# Substitutions in a minibinder against a Terrabacteria ester cyclase

The binder covers a largely nonpolar surface on an ester cyclase from the Terrabacteria group, made up of a leucine-rich helical stretch and neighboring loops that contain glycine and proline. Every structure and binding outcome described here is computed rather than measured.

Target sequence: MVSDLDAAHHELSLSTPTPRRHAMSSTQELKARARRLAEEVFGQGDLAVADELVSADYAHNVPGDQPTPGLAGLKEWVTLMHRTFPDFHVIVEDEIAEGDRVVQRLTTRGTHQGELLGVPPTGKKVSIPVIEINRVGPDGKFVEHWSSVDLLGLLQQLGALPTELSAQA

Starting binder, 77 residues: MSGLTIPEWAEALFEAADRGDDERLDALADAYVSSDLDTEEGRLELVRLMLRYAGDTDEGLMAFAKAVVRIYNKRNQ

Predicted starting complex, target first:
């Protein structure tokens, strides 16, 4: 789950379209849409919001095997995450937008209650940092993302990997 | 399987995971956890070696994770 040209009211009367309030900047709009993608789609499992925000041909650049491509794949991932972590939620720590891209530093949290990476439910609470990049297309929908996830930290928190991994002497 | 060393176990486990040979990976993990080398020190050495084989690629880290999880599951069944 999660306007820019507003110098307050200066050029309104020459426009022929319907009245407009001041639009958010394109950067602010992109951040707002990305926050909804993080918080509502991923964090709350709201698949209807995914239909609103994400292109049908959404490209996934995540570690591991790519299952189903596109929006359908995103929905499958979100569904799987909420089965695995019924209390899954996302905290947006930071957002930076430029051009057609937004970068988010996220913290994802949940209680491990379904199979994950082959590990049976452990009941452990996890808190995992994630870096996400999303690109918006011409219609304002997200068309592509890249993700970096702390896989080693996740496995350590699940108990599948020792916490004493030190550099080899 | 007498006589395998920790480096030989690490290489075999990592290669099976990297190839997607799940049946072989399962058999290797079962054999390792049944061996005299499945000690806290042996597991740590095994994990360190497999992590070095993974390098810095996503594919290598996923292979590493699969191998580690298979060993964990065999020990905790």
């Amino acid at each position: 789950m999660v306007s820019d040209l507003d110098a307050a009211h200066h050029e309104l009367s020459l426009s022929t379209p319907t009245p407009r309030r001041h639009a958010m900047s394109s950067t602010q709009e992109l951040k707002a849409r990305a926050r909804r993608l993080a918080e509502e789609v991923f964090g709350q499992g709201d698949l209807a919001v995914a239909d609103e925000l994400v292109s049908a041909d959404y490209a996934h650049n995540v570690p591991g095997d790519q299952p189903t491509p596109g929006l359908a794949g995103l929905k499958e991932w979100v569904t799987l995450m909420h089965r695995t972590f019924p209390d899954f939620h996302v905290i947006v720590e930071d957002e930076i937008a430029e051009g057609d891209r937004v970068v988010q530093r996220l913290t994802t949290r949940g209680t491990h209650q379904g199979e994950l990476l082959g590990v049976p439910p452990t009941g452990k609470k996890v808190s995992i940092p994630v870096i996400e990049i999303n690109r918006v297309g011409p219609d304002g929908k997200f068309v592509e993302h890249w993700s970096s996830v702390d896989l080693l930290g996740l496995l350590q928190q699940l108990g599948a990997l020792p916490t004493e991994l030190s550099a080899q002497a | 399987m007498s006589g395998l060393t920790i480096p030989e176990w690490a290489e075999a486990l990592f290669e099976a995971a990297d190839r997607g040979d799940d049946e072989r990976l399962d058999a290797l993990a079962d054999a390792y956890v049944s061996s005299d080398l499945d000690t806290e020190e042996g597991r740590l050495e095994l994990v360190r070696l497999m992590l070095r084989y993974a390098g810095d690629t996503d594919e290598g880290l996923m292979a590493f994770a699969k191998a580690v999880v298979r060993i964990y599951n065999k020990r905790n069944q």

At the start, binder helix 3 lies against target Leu152, Pro162 and Leu165. Helix 4 meets target Pro63, Gly118, Val119, Leu152 and the loop from Gly159 to Leu161. Each mutant is made from the template, meaning the best design so far, and compared with it. All substitutions are in the binder.

1. This mutant combines Leu51→Tyr and Arg52→Lys in helix 3 with Leu61→Ile in helix 4. Leu51 rests on target Leu152, Arg52 has no lasting contact, and Leu61 grazes target Leu151. For binding to the target, the combination is predicted to be neutral. The new side chains repeat these roles, while binder Arg48 picks up target Gln168. The ring at position 51 seems to add little, and the template stays.

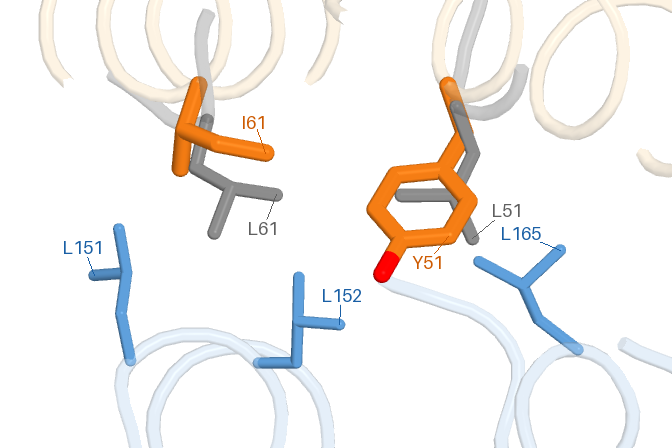
Leu51→Tyr and Leu61→Ile, with old side chains in gray, new ones in orange, and target Leu151, Leu152 and Leu165 in blue. Dashes in these pictures mark polar contacts in a single prediction; the text goes by what most predictions agree on, which may be fewer bonds.

2. Trp9→Tyr changes a helix 1 residue with no persistent target contact. Placed in the template, it leaves predicted binding where it was. Tyr9 also stays off the target. Binder Arg48 gains hydrogen bonds to the backbone of target Glu164 and Ala167 without apparent benefit, and the substitution is not kept.

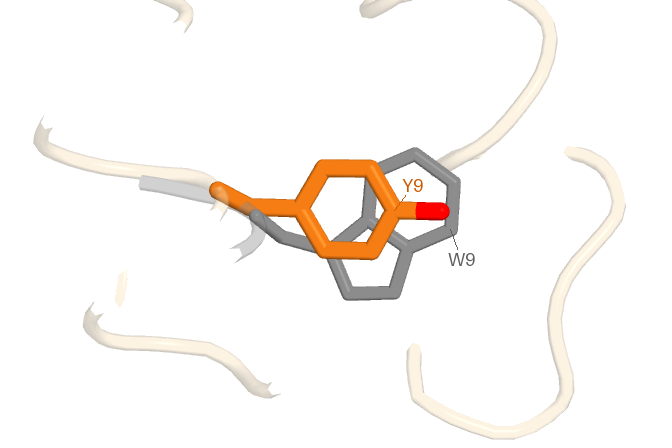
Trp9→Tyr, with no target residue near enough to draw.

3. Met1→Pro alters the binder's first residue, in a loop that does not engage the target. The predicted consequence is preserved binding. Proline finds no partner either, which probably explains the lack of effect, and Met1 remains.

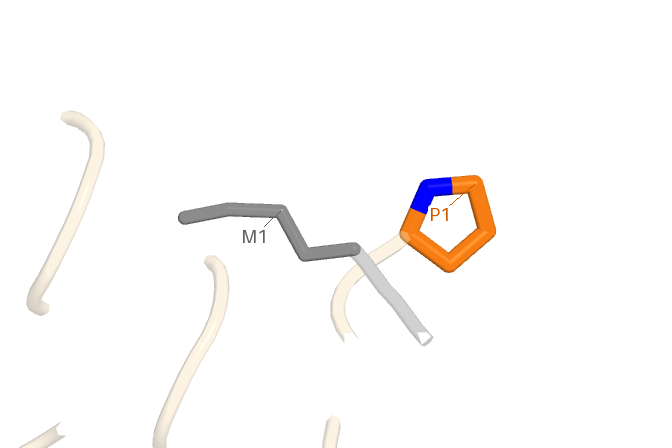
Met1→Pro, with no target residue in range.

4. Phe64→Arg, Ala65→Met and Asn73→Leu come together in helix 4. Phe64 sits against target Leu152 and Leu161, Ala65 brushes target Leu151 and Leu155, and Asn73 hydrogen-bonds to the backbone of target Gly118. With these substitutions, the binder is expected to bind less readily. The mutant cannot be placed reliably on the target and is dropped. A charge among leucines, crowding by methionine or loss of the hydrogen-bonding amide could each be responsible, but their effects cannot be separated.

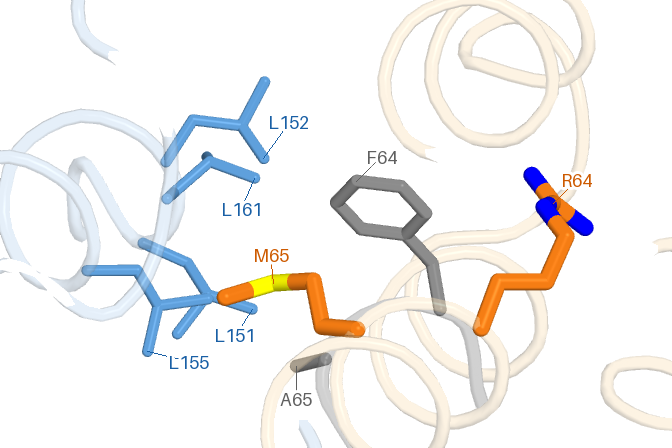
Ala65→Met and Phe64→Arg laid onto the template's pose, with target Leu151, Leu152, Leu155 and Leu161.

5. Val69→Ile enlarges a helix 4 residue that touches target Gly118 and Val119. For predicted binding, the substitution is neutral. Ile69 holds both contacts and also reaches target Leu117 and Leu155. There appears to be room for the extra methyl group but little reward for it, so the template keeps valine.

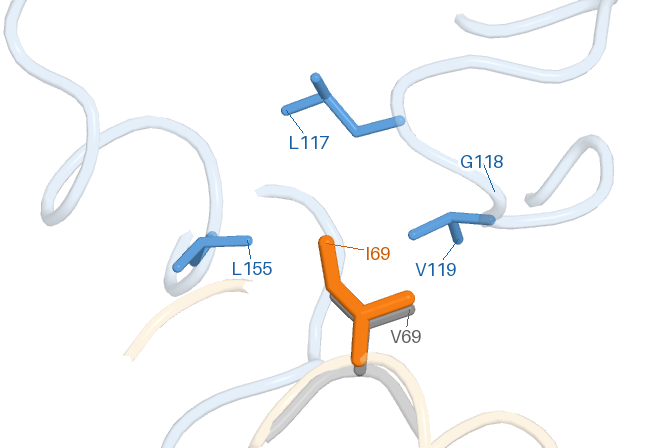
Val69→Ile beside target Leu117, Gly118, Val119 and Leu155.

6. Val68→Trp replaces a helix 4 residue lying against target Ala160 and Leu161. In the template, it leaves computed binding about the same. Trp68 hydrogen-bonds to the backbone of target Ala160 and rests on Pro162 instead of Leu161. Binder Leu44 gains target Glu164 and binder Leu51 gains target Leu165, while binder Tyr72 loses target Gly159. Gains and losses may cancel, and Val68 stays.

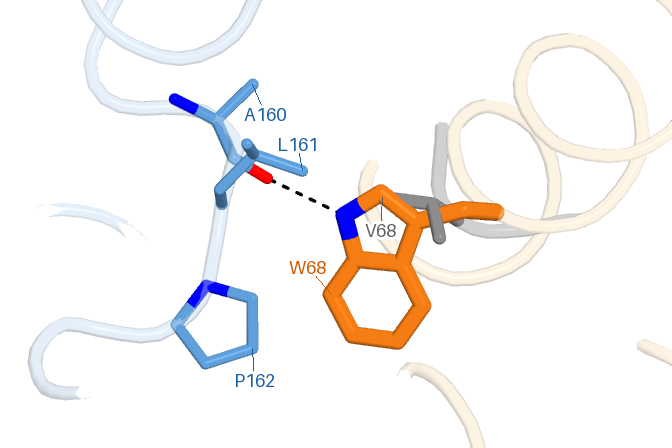
Val68→Trp beside target Ala160, Leu161 and Pro162.

7. Phe14→Tyr adds a hydroxyl to a helix 1 residue with no regular target contact. The predicted consequence is strengthened binding, and this mutant becomes the template. Tyr14 does not engage the target either, so the contacts do not explain the gain. An effect on the binder's own fold is one possibility.

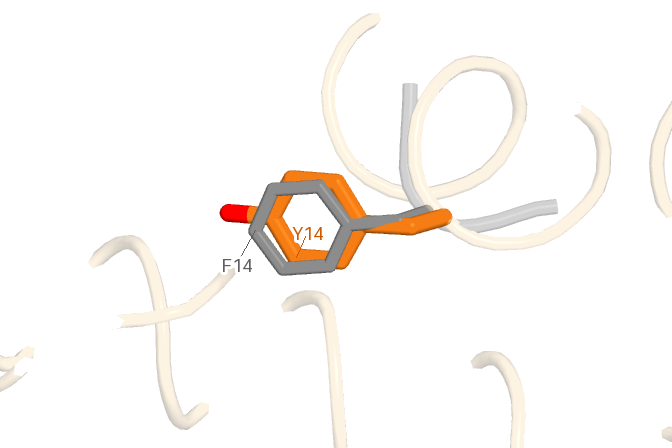
Phe14→Tyr, with no target residue close enough to show.

8. Phe64→Tyr adds a hydroxyl to the helix 4 ring that meets target Leu152 and Leu161. The binder is now predicted to bind far less readily. No dependable bound arrangement emerges, and Phe64 is retained. The leucine patch probably offers the hydroxyl neither space nor a hydrogen-bond partner. Intolerance of polar groups here would also fit the earlier mutant containing Arg64.

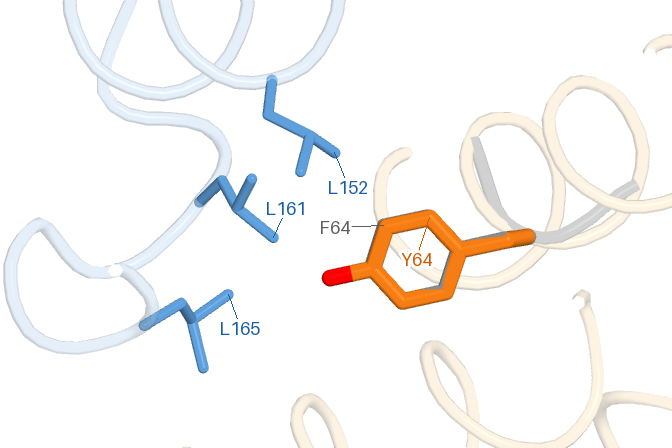
Phe64→Tyr laid onto the template's pose, with target Leu152, Leu161 and Leu165.

9. Val47→Tyr changes a helix 3 residue that, in the current template, touches target Leu161 and Leu165. For binding to the target, it is predicted to be highly beneficial, and it is carried forward. Tyr47 keeps both leucines and adds target Pro162, so the ring likely covers this nonpolar surface more fully than valine can. Elsewhere, binder Glu40 comes near the like charge of target Glu164, and binder Met62 loses its packing against target Gly64.

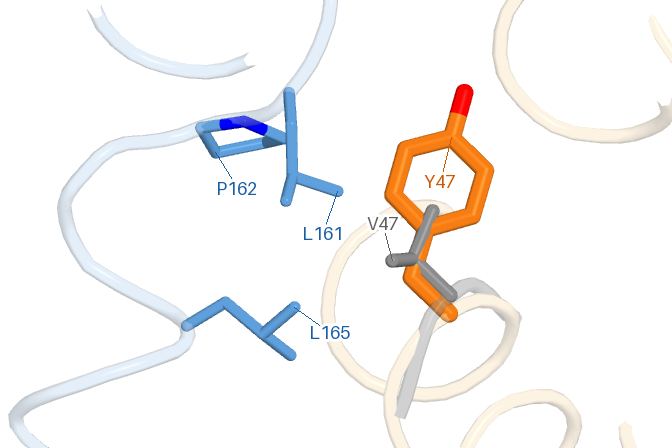
Val47→Tyr beside target Leu161, Pro162 and Leu165.

10. Glu40→Tyr replaces the helix 3 carboxylate that lies near target Glu164. Placed in the template, it leaves modelled binding essentially unchanged. Tyr40 lies against target Pro162 and Glu164 and hydrogen-bonds to the latter. The original repulsion may be mild, perhaps screened by water, and the new bond may only replace one to solvent. Glu40 remains.

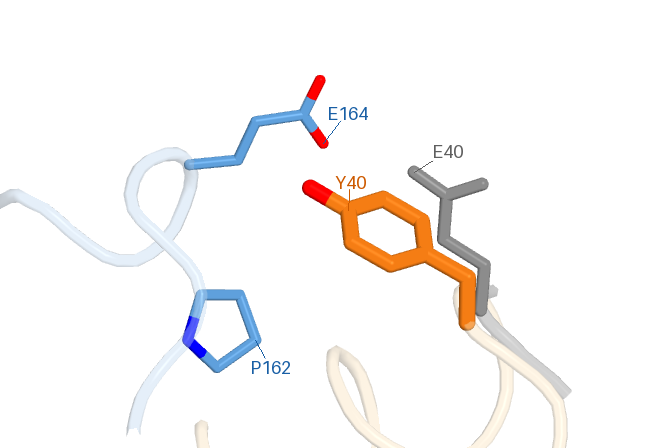
Glu40→Tyr beside target Pro162 and Glu164.

11. Leu44→Phe puts a ring in helix 3 where leucine contacts target Pro162 and Glu164. The computed consequence is weakened binding, and the mutant is set aside. Phe44 touches target Glu164 and Leu165 but gives up Pro162, while binder Met62 regains target Gly64. The rigid ring may be unable to settle against the proline as leucine does.

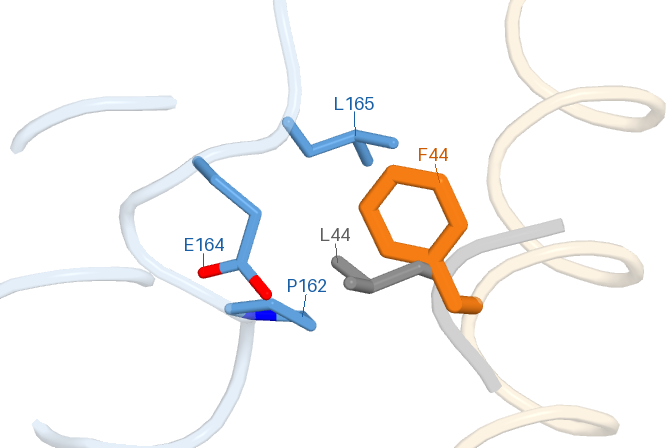
Leu44→Phe beside target Pro162, Glu164 and Leu165.

12. Leu44→Met gives the same position, against target Pro162 and Glu164, an unbranched side chain. The binder is expected to bind as before. Met44 preserves both contacts and adds target Leu165. Since phenylalanine also reaches Leu165, holding on to Pro162 appears to matter more. The template keeps leucine.

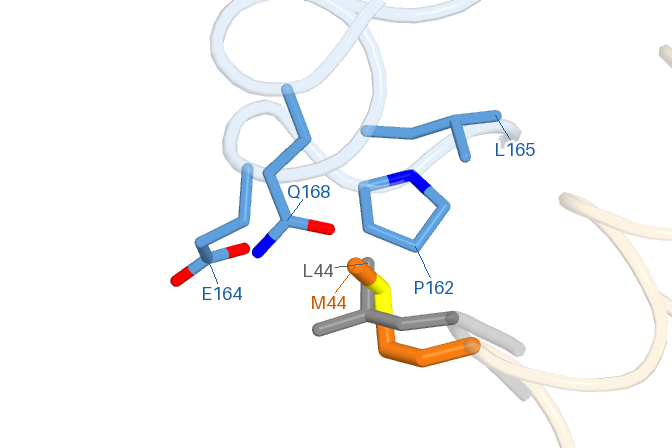
Leu44→Met beside target Pro162, Glu164, Leu165 and Gln168.

13. Tyr47→Ser shortens the helix 3 residue spanning target Leu161, Pro162 and Leu165. For predicted binding, it is severely detrimental, and Tyr47 stays. Serine only skims those residues, and contacts gained by binder Met62 with target Gly64 and binder Val68 with target Ala160 do not compensate. This suggests that much of tyrosine's value lies in its ring.

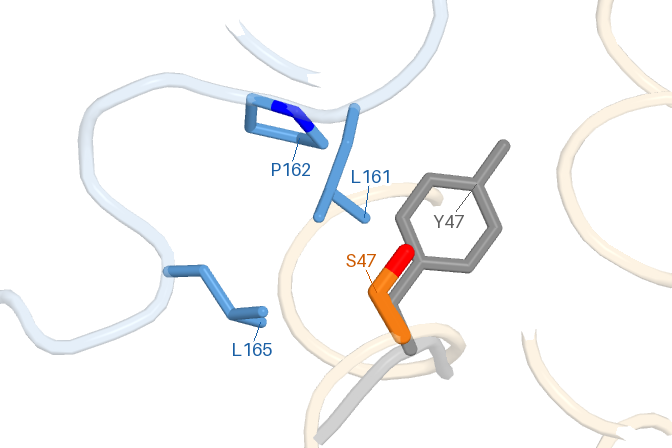
Tyr47→Ser beside target Leu161, Pro162 and Leu165.

14. Tyr47→Trp sets a larger ring where tyrosine meets target Leu161, Pro162 and Leu165. In the template, it shifts predicted binding unfavorably, and it is not adopted. Trp47 has the same partners, while binder Leu51 gains target Leu165 and binder Val68 gains target Ala160. The contacts alone do not account for the decline, though the indole's shape may suit the site less well.

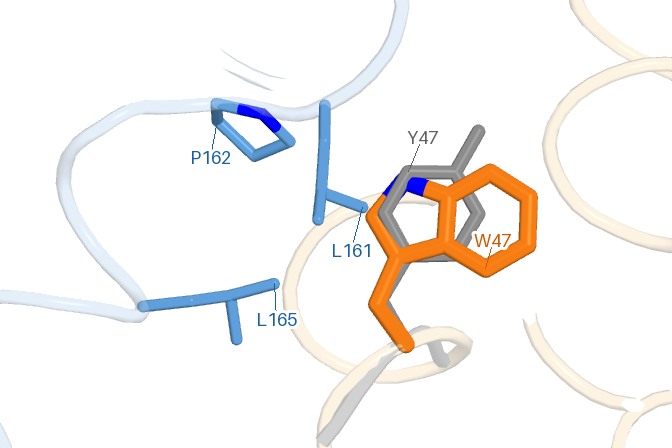
Tyr47→Trp beside target Leu161, Pro162 and Leu165.

15. Asp36→Gly in a loop accompanies Leu61→Lys and Met62→Tyr in helix 4. Asp36 has no stable target contact, Leu61 grazes target Leu151, and Met62 lightly touches target Gly64, Leu117 and Leu151. The predicted consequence is strengthened binding, and all three enter the template. Gly36 and Lys61 engage the target no more than their predecessors, whereas Tyr62 lies against target Gly64 and Asp65 and hydrogen-bonds to Asp65. Binder Glu59 now meets target Pro63 and bonds to the backbone of target Gly64, and binder Ala65 settles against target Leu151. A firmer hold on the target loop is a plausible cause, but no substitution can be credited alone.

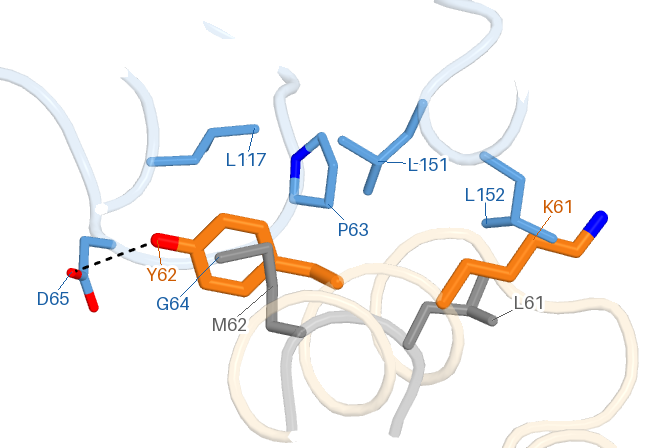
Met62→Tyr and Leu61→Lys with target Pro63, Gly64, Asp65, Leu117, Leu151 and Leu152.

The best design overall is mutant 15, which carries Phe14→Tyr, Asp36→Gly, Val47→Tyr, Leu61→Lys and Met62→Tyr. Its predicted binding is far better than that of the starting binder, and its interface is modelled with confidence.

Final binder: MSGLTIPEWAEALYEAADRGDDERLDALADAYVSSGLDTEEGRLELYRLMLRYAGDTDEGKYAFAKAVVRIYNKRNQ

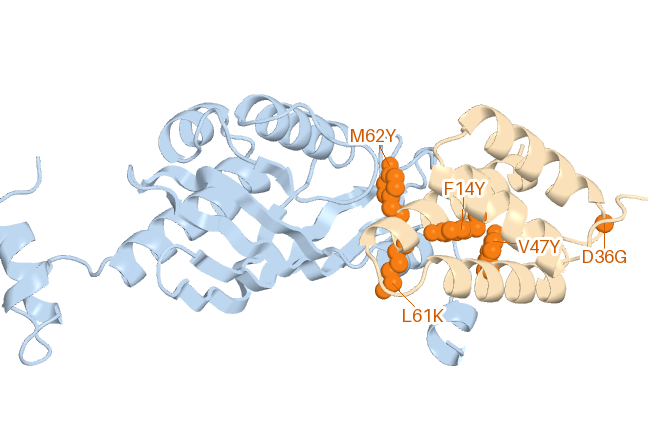
The final complex, with the target in pale blue, the binder in pale orange and side chains that differ from the start as orange spheres.

The predictions favor a binder that covers target Leu152, Leu161, Pro162 and Leu165 with well-fitted aromatic rings: tyrosine at binder position 47 and phenylalanine at 64. Beside them, leucine or methionine at 44 maintains contact with target Pro162. Valine suffices at 68 and 69, while binder Tyr72 and Asn73, neither tested alone, meet the loops around target Gly159 and Gly118. Tyrosine at 62, bonding to target Asp65, is favored together with binder Gly36 and Lys61, and tyrosine at 14 is favored away from the interface.

The predictions argue against adding polarity at 64, placing phenylalanine at 44, or using either a small side chain or tryptophan at 47. Extra contacts often leave computed binding unchanged, so fit against the target's leucine and proline surface appears to matter more than added bulk.